Student: The target is an antibiotic biosynthesis monooxygenase family protein from Alicyclobacillus, possibly just one domain. Its sequence is: MKAVYARVIKVVLGAETGWEAQRIVDVLASVQRKFAGFINVKLLADYENGDYVSISFWETKENAMAAYQSIRNQLKQMIGDSFQWEPSVEYFEVYTPKEISLDSNET

The starting nanobody, numbered sequentially along its chain, is: EVQLLESGGGLVQPGGSLRLSCAASGRSLEGWFVAWFRQAPGKERELVSEIKDDGSLKYADSVKGRFTISRDNSKNTLYLQMNSLKPEDTAVYYCNAVKMTMDALYNYWGQGTLVTVSS

Predicted starting complex, target first:
């Protein structure tokens, strides 16, 4: 089986941004799920401080990178006038521990 | 710049109906993601219903069959028809509009309209 890749995006929006962050992630997921290789996405959040990590899963690294280009400018714009701050974007090959893969039947 | 103004909230008895309106000004919302959210006291704001940019619809499981989202592009207005209302539908209802372009994501919220379902 080919390895699954995770694209990790870290963004700081500040306090009292949770409902905006959730809405934006929902819309971006609706857009990205139509790209080749999309598997899933999760938002990890520290709502008190407004720190967010979006983790999306893709069939290939190339799929993840291509999809990122479709949202790159929008993510930069969401940070506001802080054009000195780029979203942190990193890519990782996914390894699933064998004990978990026998039980990973989530819908 | 877009401004969203909700109306149509109020007090209604269980089993009753209300129709919420969200009038948009500044720009046409044709082709935007448009949605109704609600926030009950002590709870997080949640999606009630959405019309996506491609016209497809989404409903929260708790409102399926009772609520109907629609839009009138000629009036630049979004609607939520709420039937068979229950006390758990009590919340402030917010209109939301999102547009994604190649360069930006625009996200607008109304100030909300209160719906109270009480016997």
């Amino acid at each position: 089986m080919k390895a699954v890749y995770a694209r990790v995006i870290k963004v700081v929006l500040g306090a009292e941004t949770g409902w905006e962050a959730q809405r934006i992630v929902d819309v971006l997921a609706s857009v990205q799920r139509k790209f080749a290789g999309f598997i899933n996405v999760k938002l990890l959040a520290d709502y008190e401080n407004g720190d967010y990590v979006s983790i999306s899963f893709w069939e290939t690294k190339e799929n993840a990178m291509a999809a990122y280009q479709s949202i790159r400018n929008q993510l930069k714009q969401m940070i506001g006038d802080s054009f000195q701050w780029e979203p942190s974007v990193e890519y990782f090959e996914v390894y699933t521990p064998k004990e978990i893969s026998l039980d990973s039947n989530e819908t | 710049e877009v401004q969203l103004l909700e109306s149509g909230g109020g007090l209604v008895q269980p089993g009753g109906s209300l129709r919420l309106s969200c009038a948009a000004s500044g720009r046409s919302l044709e082709g935007w993601f448009v949605a109704w959210f609600r926030q009950a006291p002590g709870k997080e704001r949640e999606l009630v219903s959405e019309i996506k940019d491609d016209g497809s619809l989404k409903y929260a499981d708790s409102v399926k069959g009772r609520f109907t989202i629609s839009r009138d592009n000629s009036k630049n207005t979004l609607y939520l028809q709420m039937n068979s209302l229950k006390p758990e539908d009590t919340a402030v209802y917010y209109c939301n509009a999102v547009k994604m372009t190649m360069d930006a994501l625009y996200n607008y919220w109304g100030q909300g309209t209160l719906v109270t379902v009480s016997s």

Where does it sit?

Tutor: On helical stretches spanning target W19 to K34 and S70 to M78, beside loop residue F35. All structures and binding effects here are model predictions, and experiments might disagree.

Student: What happens when the nanobody gets F33→G and A104→I?

Tutor: Predicted affinity is far lower. CDR1's F33 originally lies against target V27 and S30, and CDR3's A104 against target Q77. The mutant has no reliable pose; losing the ring or adding bulk could be responsible.

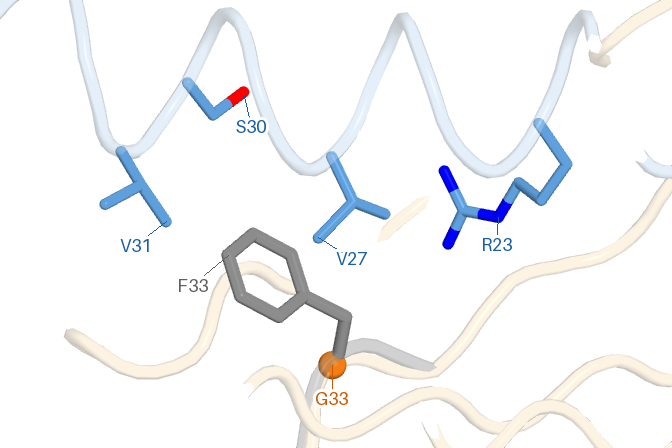
F33→G on the earlier pose near target V27 and S30, with the old side chain gray, the new orange and the target blue. Each close-up shows one of several predicted models, with close polar atoms joined by dashes; the discussion ignores those that don't recur across predictions.

Student: And A104→M alone?

Tutor: It is predicted to bind much more weakly, with no clear placement. That suggests little room for a long side chain beside target Q77.

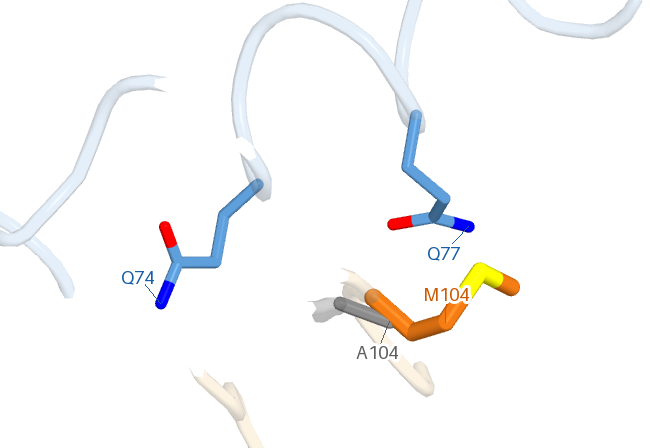
A104→M on the earlier pose, near target Q74 and Q77.

Student: What about N96→Y with L105→V in CDR3?

Tutor: Predicted binding is greatly reduced. N96 hydrogen-bonds to target R23, while L105 touches target I24, L28 and Q74 and makes a backbone hydrogen bond to Q77. Tyrosine may crowd the arginine, or valine fall short, but the mutant's position is uncertain.

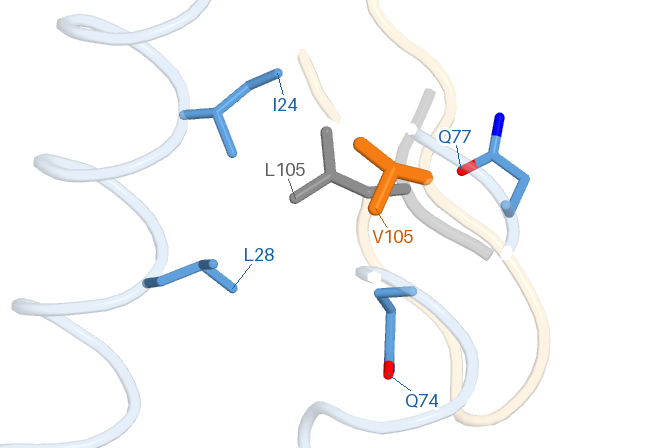
L105→V on the earlier pose, near target I24, L28, Q74 and Q77.

Student: V98→A and N107→S, also in CDR3?

Tutor: This is a far poorer predicted binder, lacking a dependable pose. V98 covers target R23 and V27, whereas N107 only grazes target E20 and R23. Lost packing at 98 is plausible, though not isolated.

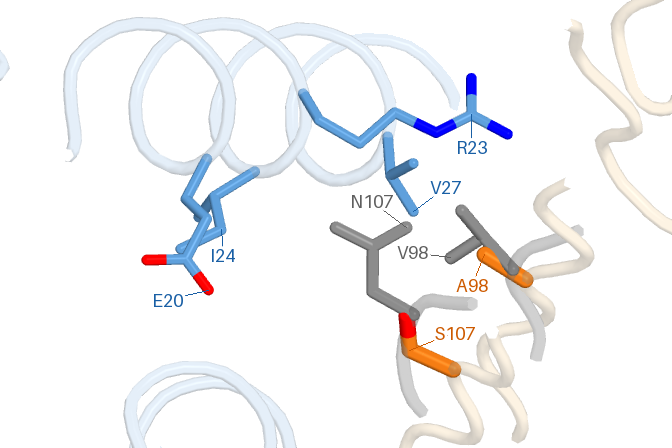
V98→A and N107→S near target E20, R23 and V27.

Student: F33→V with A104→T?

Tutor: The pair is expected to reduce affinity sharply, and no convincing complex emerges. Valine offers target V27 and S30 less surface than a ring, and threonine adds a branch beside target Q77. Either could matter.

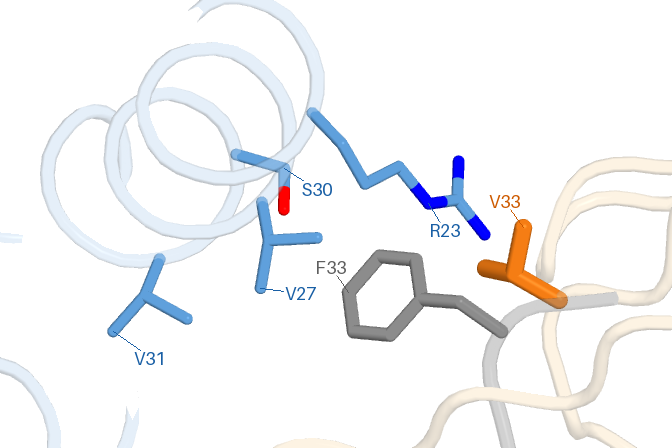
F33→V near target V27 and S30.

Student: Does D54→E in CDR2 change anything?

Tutor: Predicted affinity is much lower. D54 forms a salt bridge with target K34. Glutamate keeps the charge, yet the mutant finds no settled pose, so reach or loop shape may matter too.

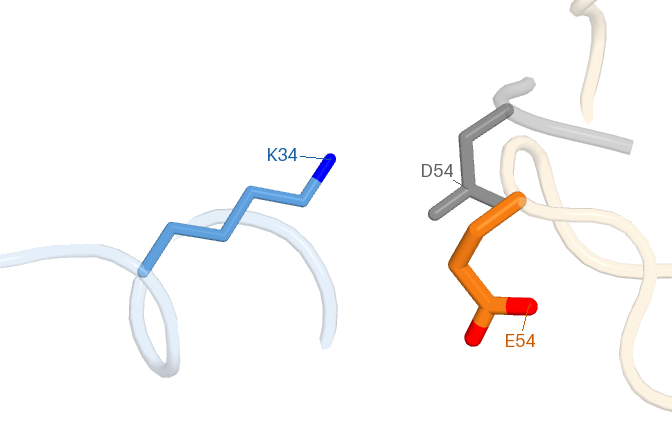
D54→E near target K34.

Student: How about M102→A and L105→F in CDR3?

Tutor: Predicted binding is improved, and this becomes the working design. M102 only brushes target N73 and Q74; A102 nestles against target F35 and makes a backbone hydrogen bond to Q74. F105 lies on target Q74, Q77 and M78, giving up leucine's I24 and L28 contacts and its backbone bond.

The pose shifts too. Binder F33 gains target D26, E50 packs against target R23, and L47 replaces R45 on target W19. Binder V98 loses target V27, but K52 escapes the like charge of target R33. A small residue and a broad ring may seat the loop better, though neither earns credit alone.

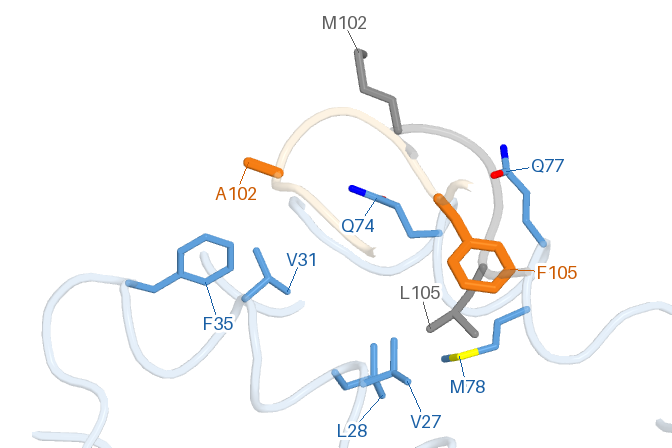
L105→F and M102→A near target F35, Q74, Q77 and M78.

Student: From there, V98→G and A104→G?

Tutor: The mutant is predicted to bind far more weakly. V98 now rests on target R23, and A104 skims target Q74. Two glycines remove packing and may loosen CDR3; no trustworthy pose remains.

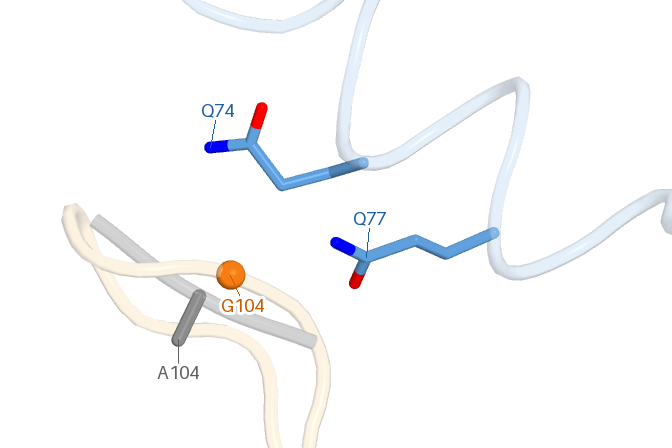
A104→G on the earlier pose, near target Q74 and Q77.

Student: D53→G by itself?

Tutor: Predicted binding is strongly reduced, with the placement unresolved. In the working design, CDR2's D53 pairs with target R33. Glycine cannot form that salt bridge and may also make the loop floppier.

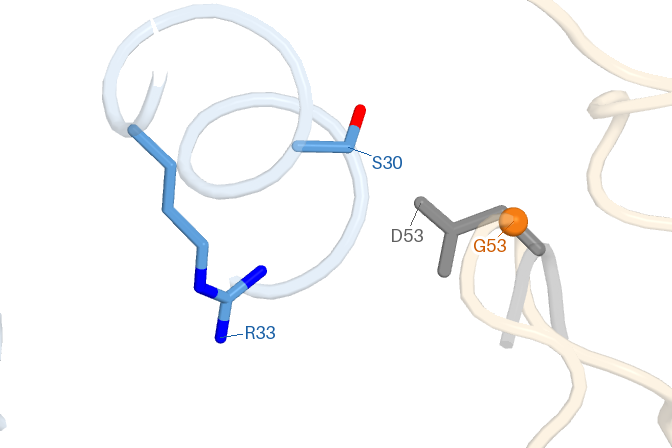
D53→G near target S30 and R33.

Student: F33→Y with A104→D?

Tutor: That makes a much poorer predicted binder, without a credible pose. Tyrosine adds a hydroxyl where F33 meets target D26, V27 and S30, and aspartate brings charge near target Q74. Their effects cannot be separated.

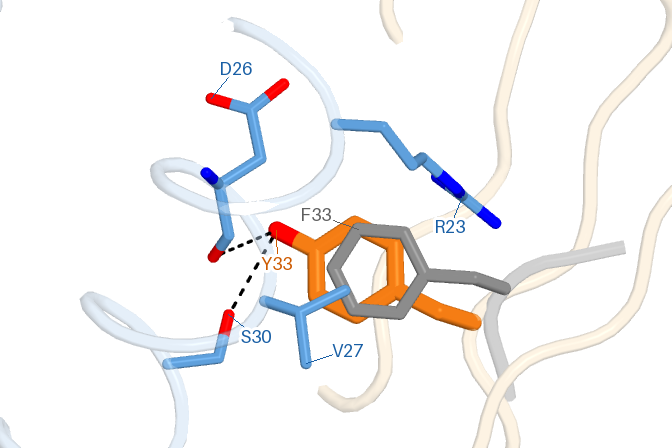
F33→Y near target D26, V27 and S30.

Student: T101→Q and D103→G in CDR3?

Tutor: Predicted affinity is lower. Q101 keeps threonine's backbone hydrogen bond to target Q74, and G103, like the aspartate, makes only glancing contact. However, binder A102 loses its backbone bond to Q74, suggesting a disturbed loop.

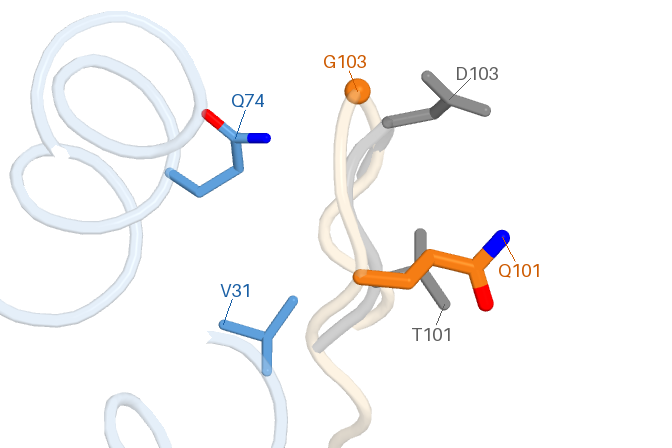
T101→Q and D103→G near target V31 and Q74.

Student: K52→S with F105→V?

Tutor: These are expected to reduce affinity greatly, and the complex becomes uncertain. CDR2's K52 packs against target D26 and pairs with its charge, which serine cannot do. Valine also offers target Q74, Q77 and M78 less surface than F105.

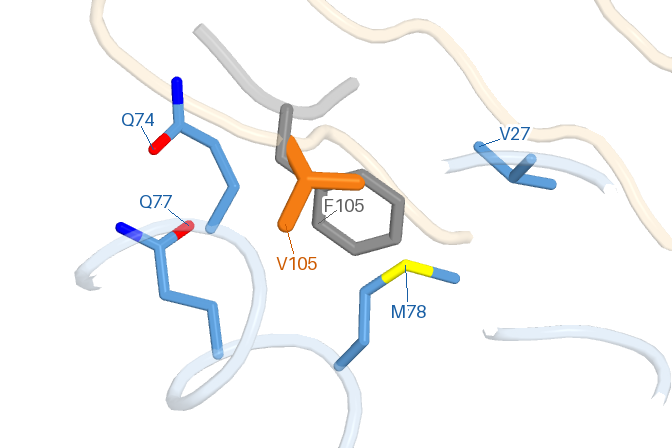
F105→V near target Q74, Q77 and M78.

Student: F33→R and D103→G?

Tutor: Predicted binding is heavily reduced, with no firm pose. Arginine might pair with target D26 but replaces the ring covering V27. Glycine, replacing a residue that hardly meets target Q74, may again loosen CDR3.

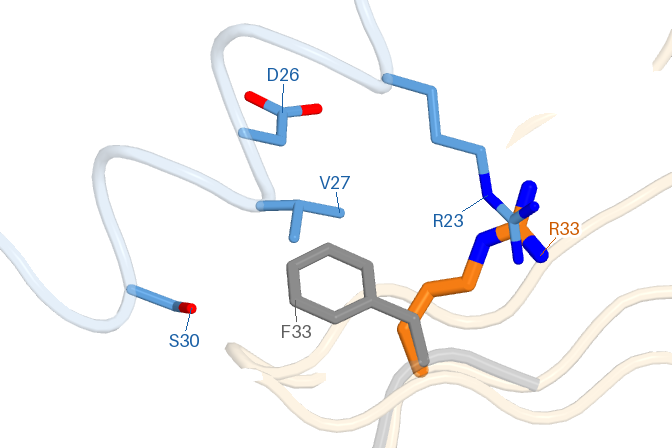
F33→R on the earlier pose, near target D26, V27 and S30.

Student: And the conservative pair F33→Y and D53→E?

Tutor: It is predicted to bind much more weakly. Ring and charge survive, but a reliable pose does not. The hydroxyl may fit poorly by target D26, V27 and S30, or glutamate may misalign the salt bridge to target R33.

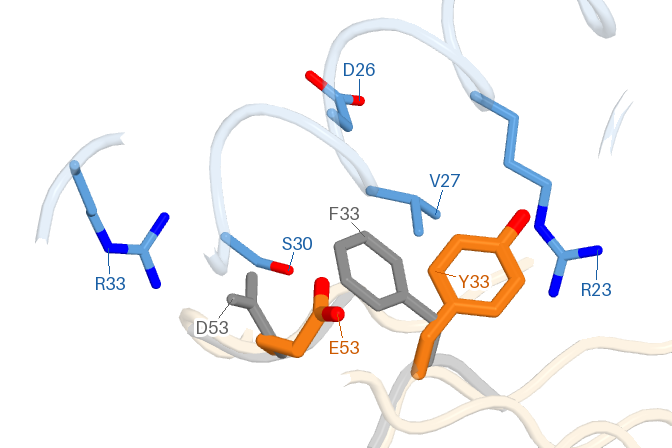
F33→Y and D53→E on the earlier pose, near target D26, V27, S30 and R33.

Student: E30→S with F105→P?

Tutor: Predicted affinity is far lower, and the placement unclear. CDR1's E30 has no lasting target contact, so suspicion falls on proline, which removes the ring against target Q74, Q77 and M78 and constrains the backbone.

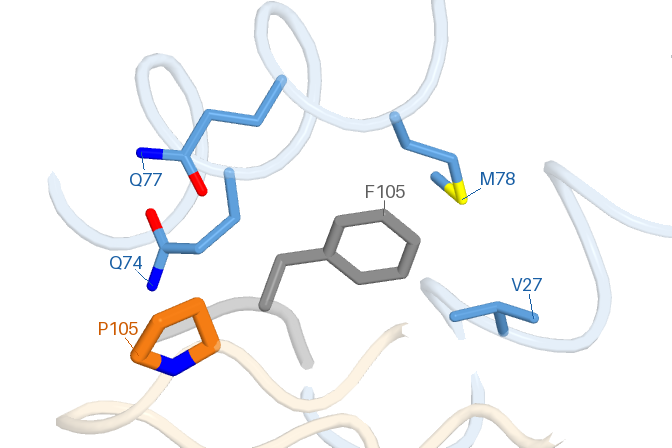
F105→P on the earlier pose, near target Q74, Q77 and M78.

Student: F33→S and M100→N?

Tutor: The result is a far poorer predicted binder with no dependable pose. CDR3's M100 spans target V27, L28, V31, Q74 and M78, a largely greasy patch also bordered by binder F33. Two smaller polar residues probably cover it badly.

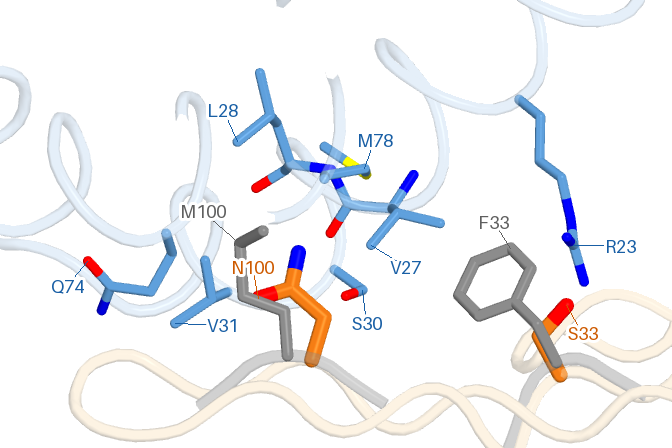
M100→N and F33→S on the earlier pose, near target V27, L28, V31 and M78.

Student: K99→R and D103→E in CDR3?

Tutor: This mutant is predicted to bind more tightly and becomes the working design. Neither residue at 99 holds a steady target contact here, and E103 grazes target Q74 just as aspartate does. The contacts don't explain the gain.

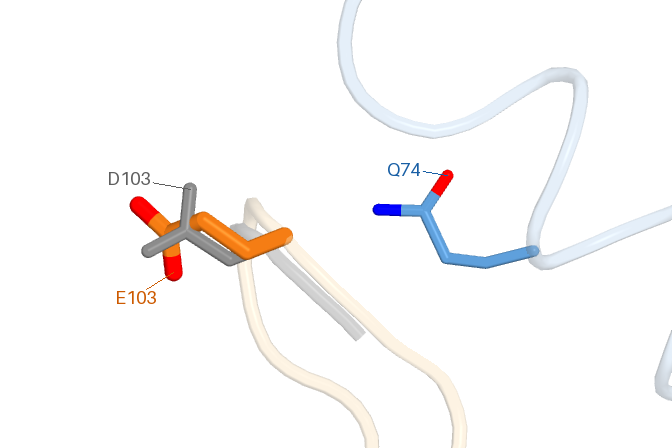
D103→E near target Q74.

Student: E50→N with A102→Y?

Tutor: Predicted binding is greatly reduced, leaving no convincing pose. Asparagine removes the salt bridge from CDR2's E50 to target R23, though it also relieves a like charge near target D26. Tyrosine may not fit where A102 meets target F35 and Q74.

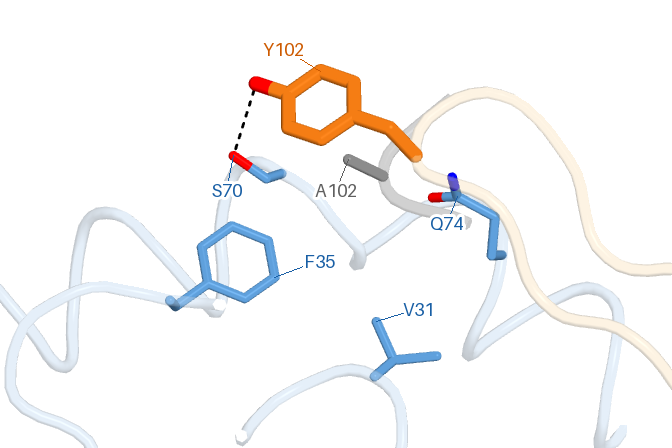
A102→Y near target F35 and Q74.

Student: What does V98→L do?

Tutor: It is expected to enhance affinity, so it is carried forward. Valine touches only target R23, while leucine also reaches V27, probably through its longer hydrophobic side chain. Binder D53 gains a hydrogen bond to target S30, although M100 loses target L28.

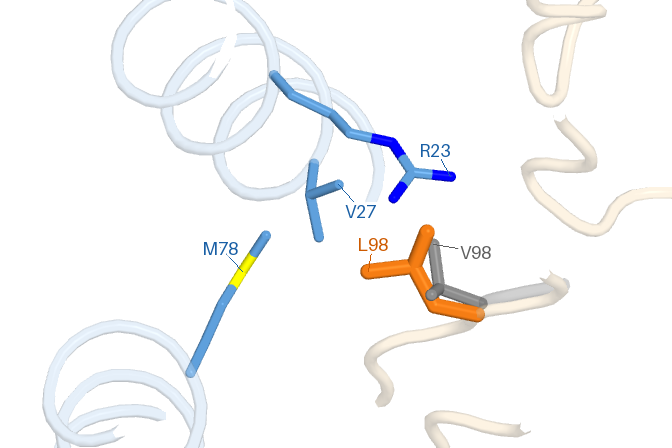
V98→L near target R23, V27 and M78.

Student: Which design comes out best overall?

Tutor: That one, combining V98→L, K99→R, M102→A, D103→E and L105→F. Its predicted affinity is far higher than the starting nanobody's, with a moderately confident interface. Its sequence is: EVQLLESGGGLVQPGGSLRLSCAASGRSLEGWFVAWFRQAPGKERELVSEIKDDGSLKYADSVKGRFTISRDNSKNTLYLQMNSLKPEDTAVYYCNALRMTAEAFYNYWGQGTLVTVSS

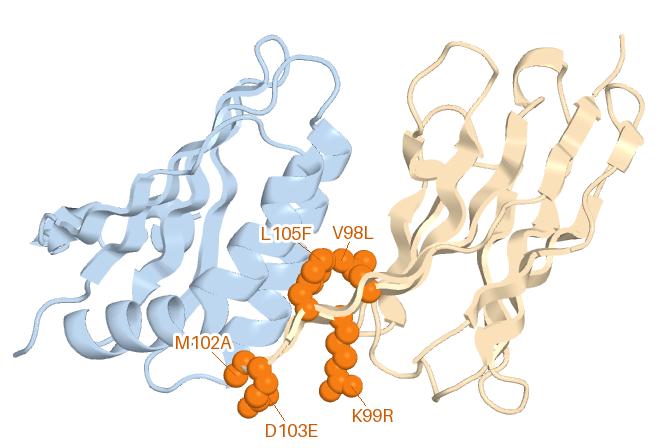
The final complex, with the target pale blue, the binder pale orange and side chains that differ from the start as orange spheres.

Student: So what does this target want from a binder?

Tutor: The predictions favor hydrophobic cover over target V27, V31 and M78, supplied by binder F33, L98, M100 and F105, with framework F37 and L47 against target W19. A small A102 suits target F35, and the backbone at binder 101 and 102 bonds to target Q74.

They also favor matched polar partners: binder E50 and N96 for target R23, K52 for target D26, K58 for target Q22, and D53 for target S30.

Avoid removing aspartate at binder 53, lengthening it at 54, or placing methionine at 104. Replacing F33, shrinking 98, 100 or 105, and introducing glycines into CDR3 also look unfavorable, though that evidence comes only from paired mutations.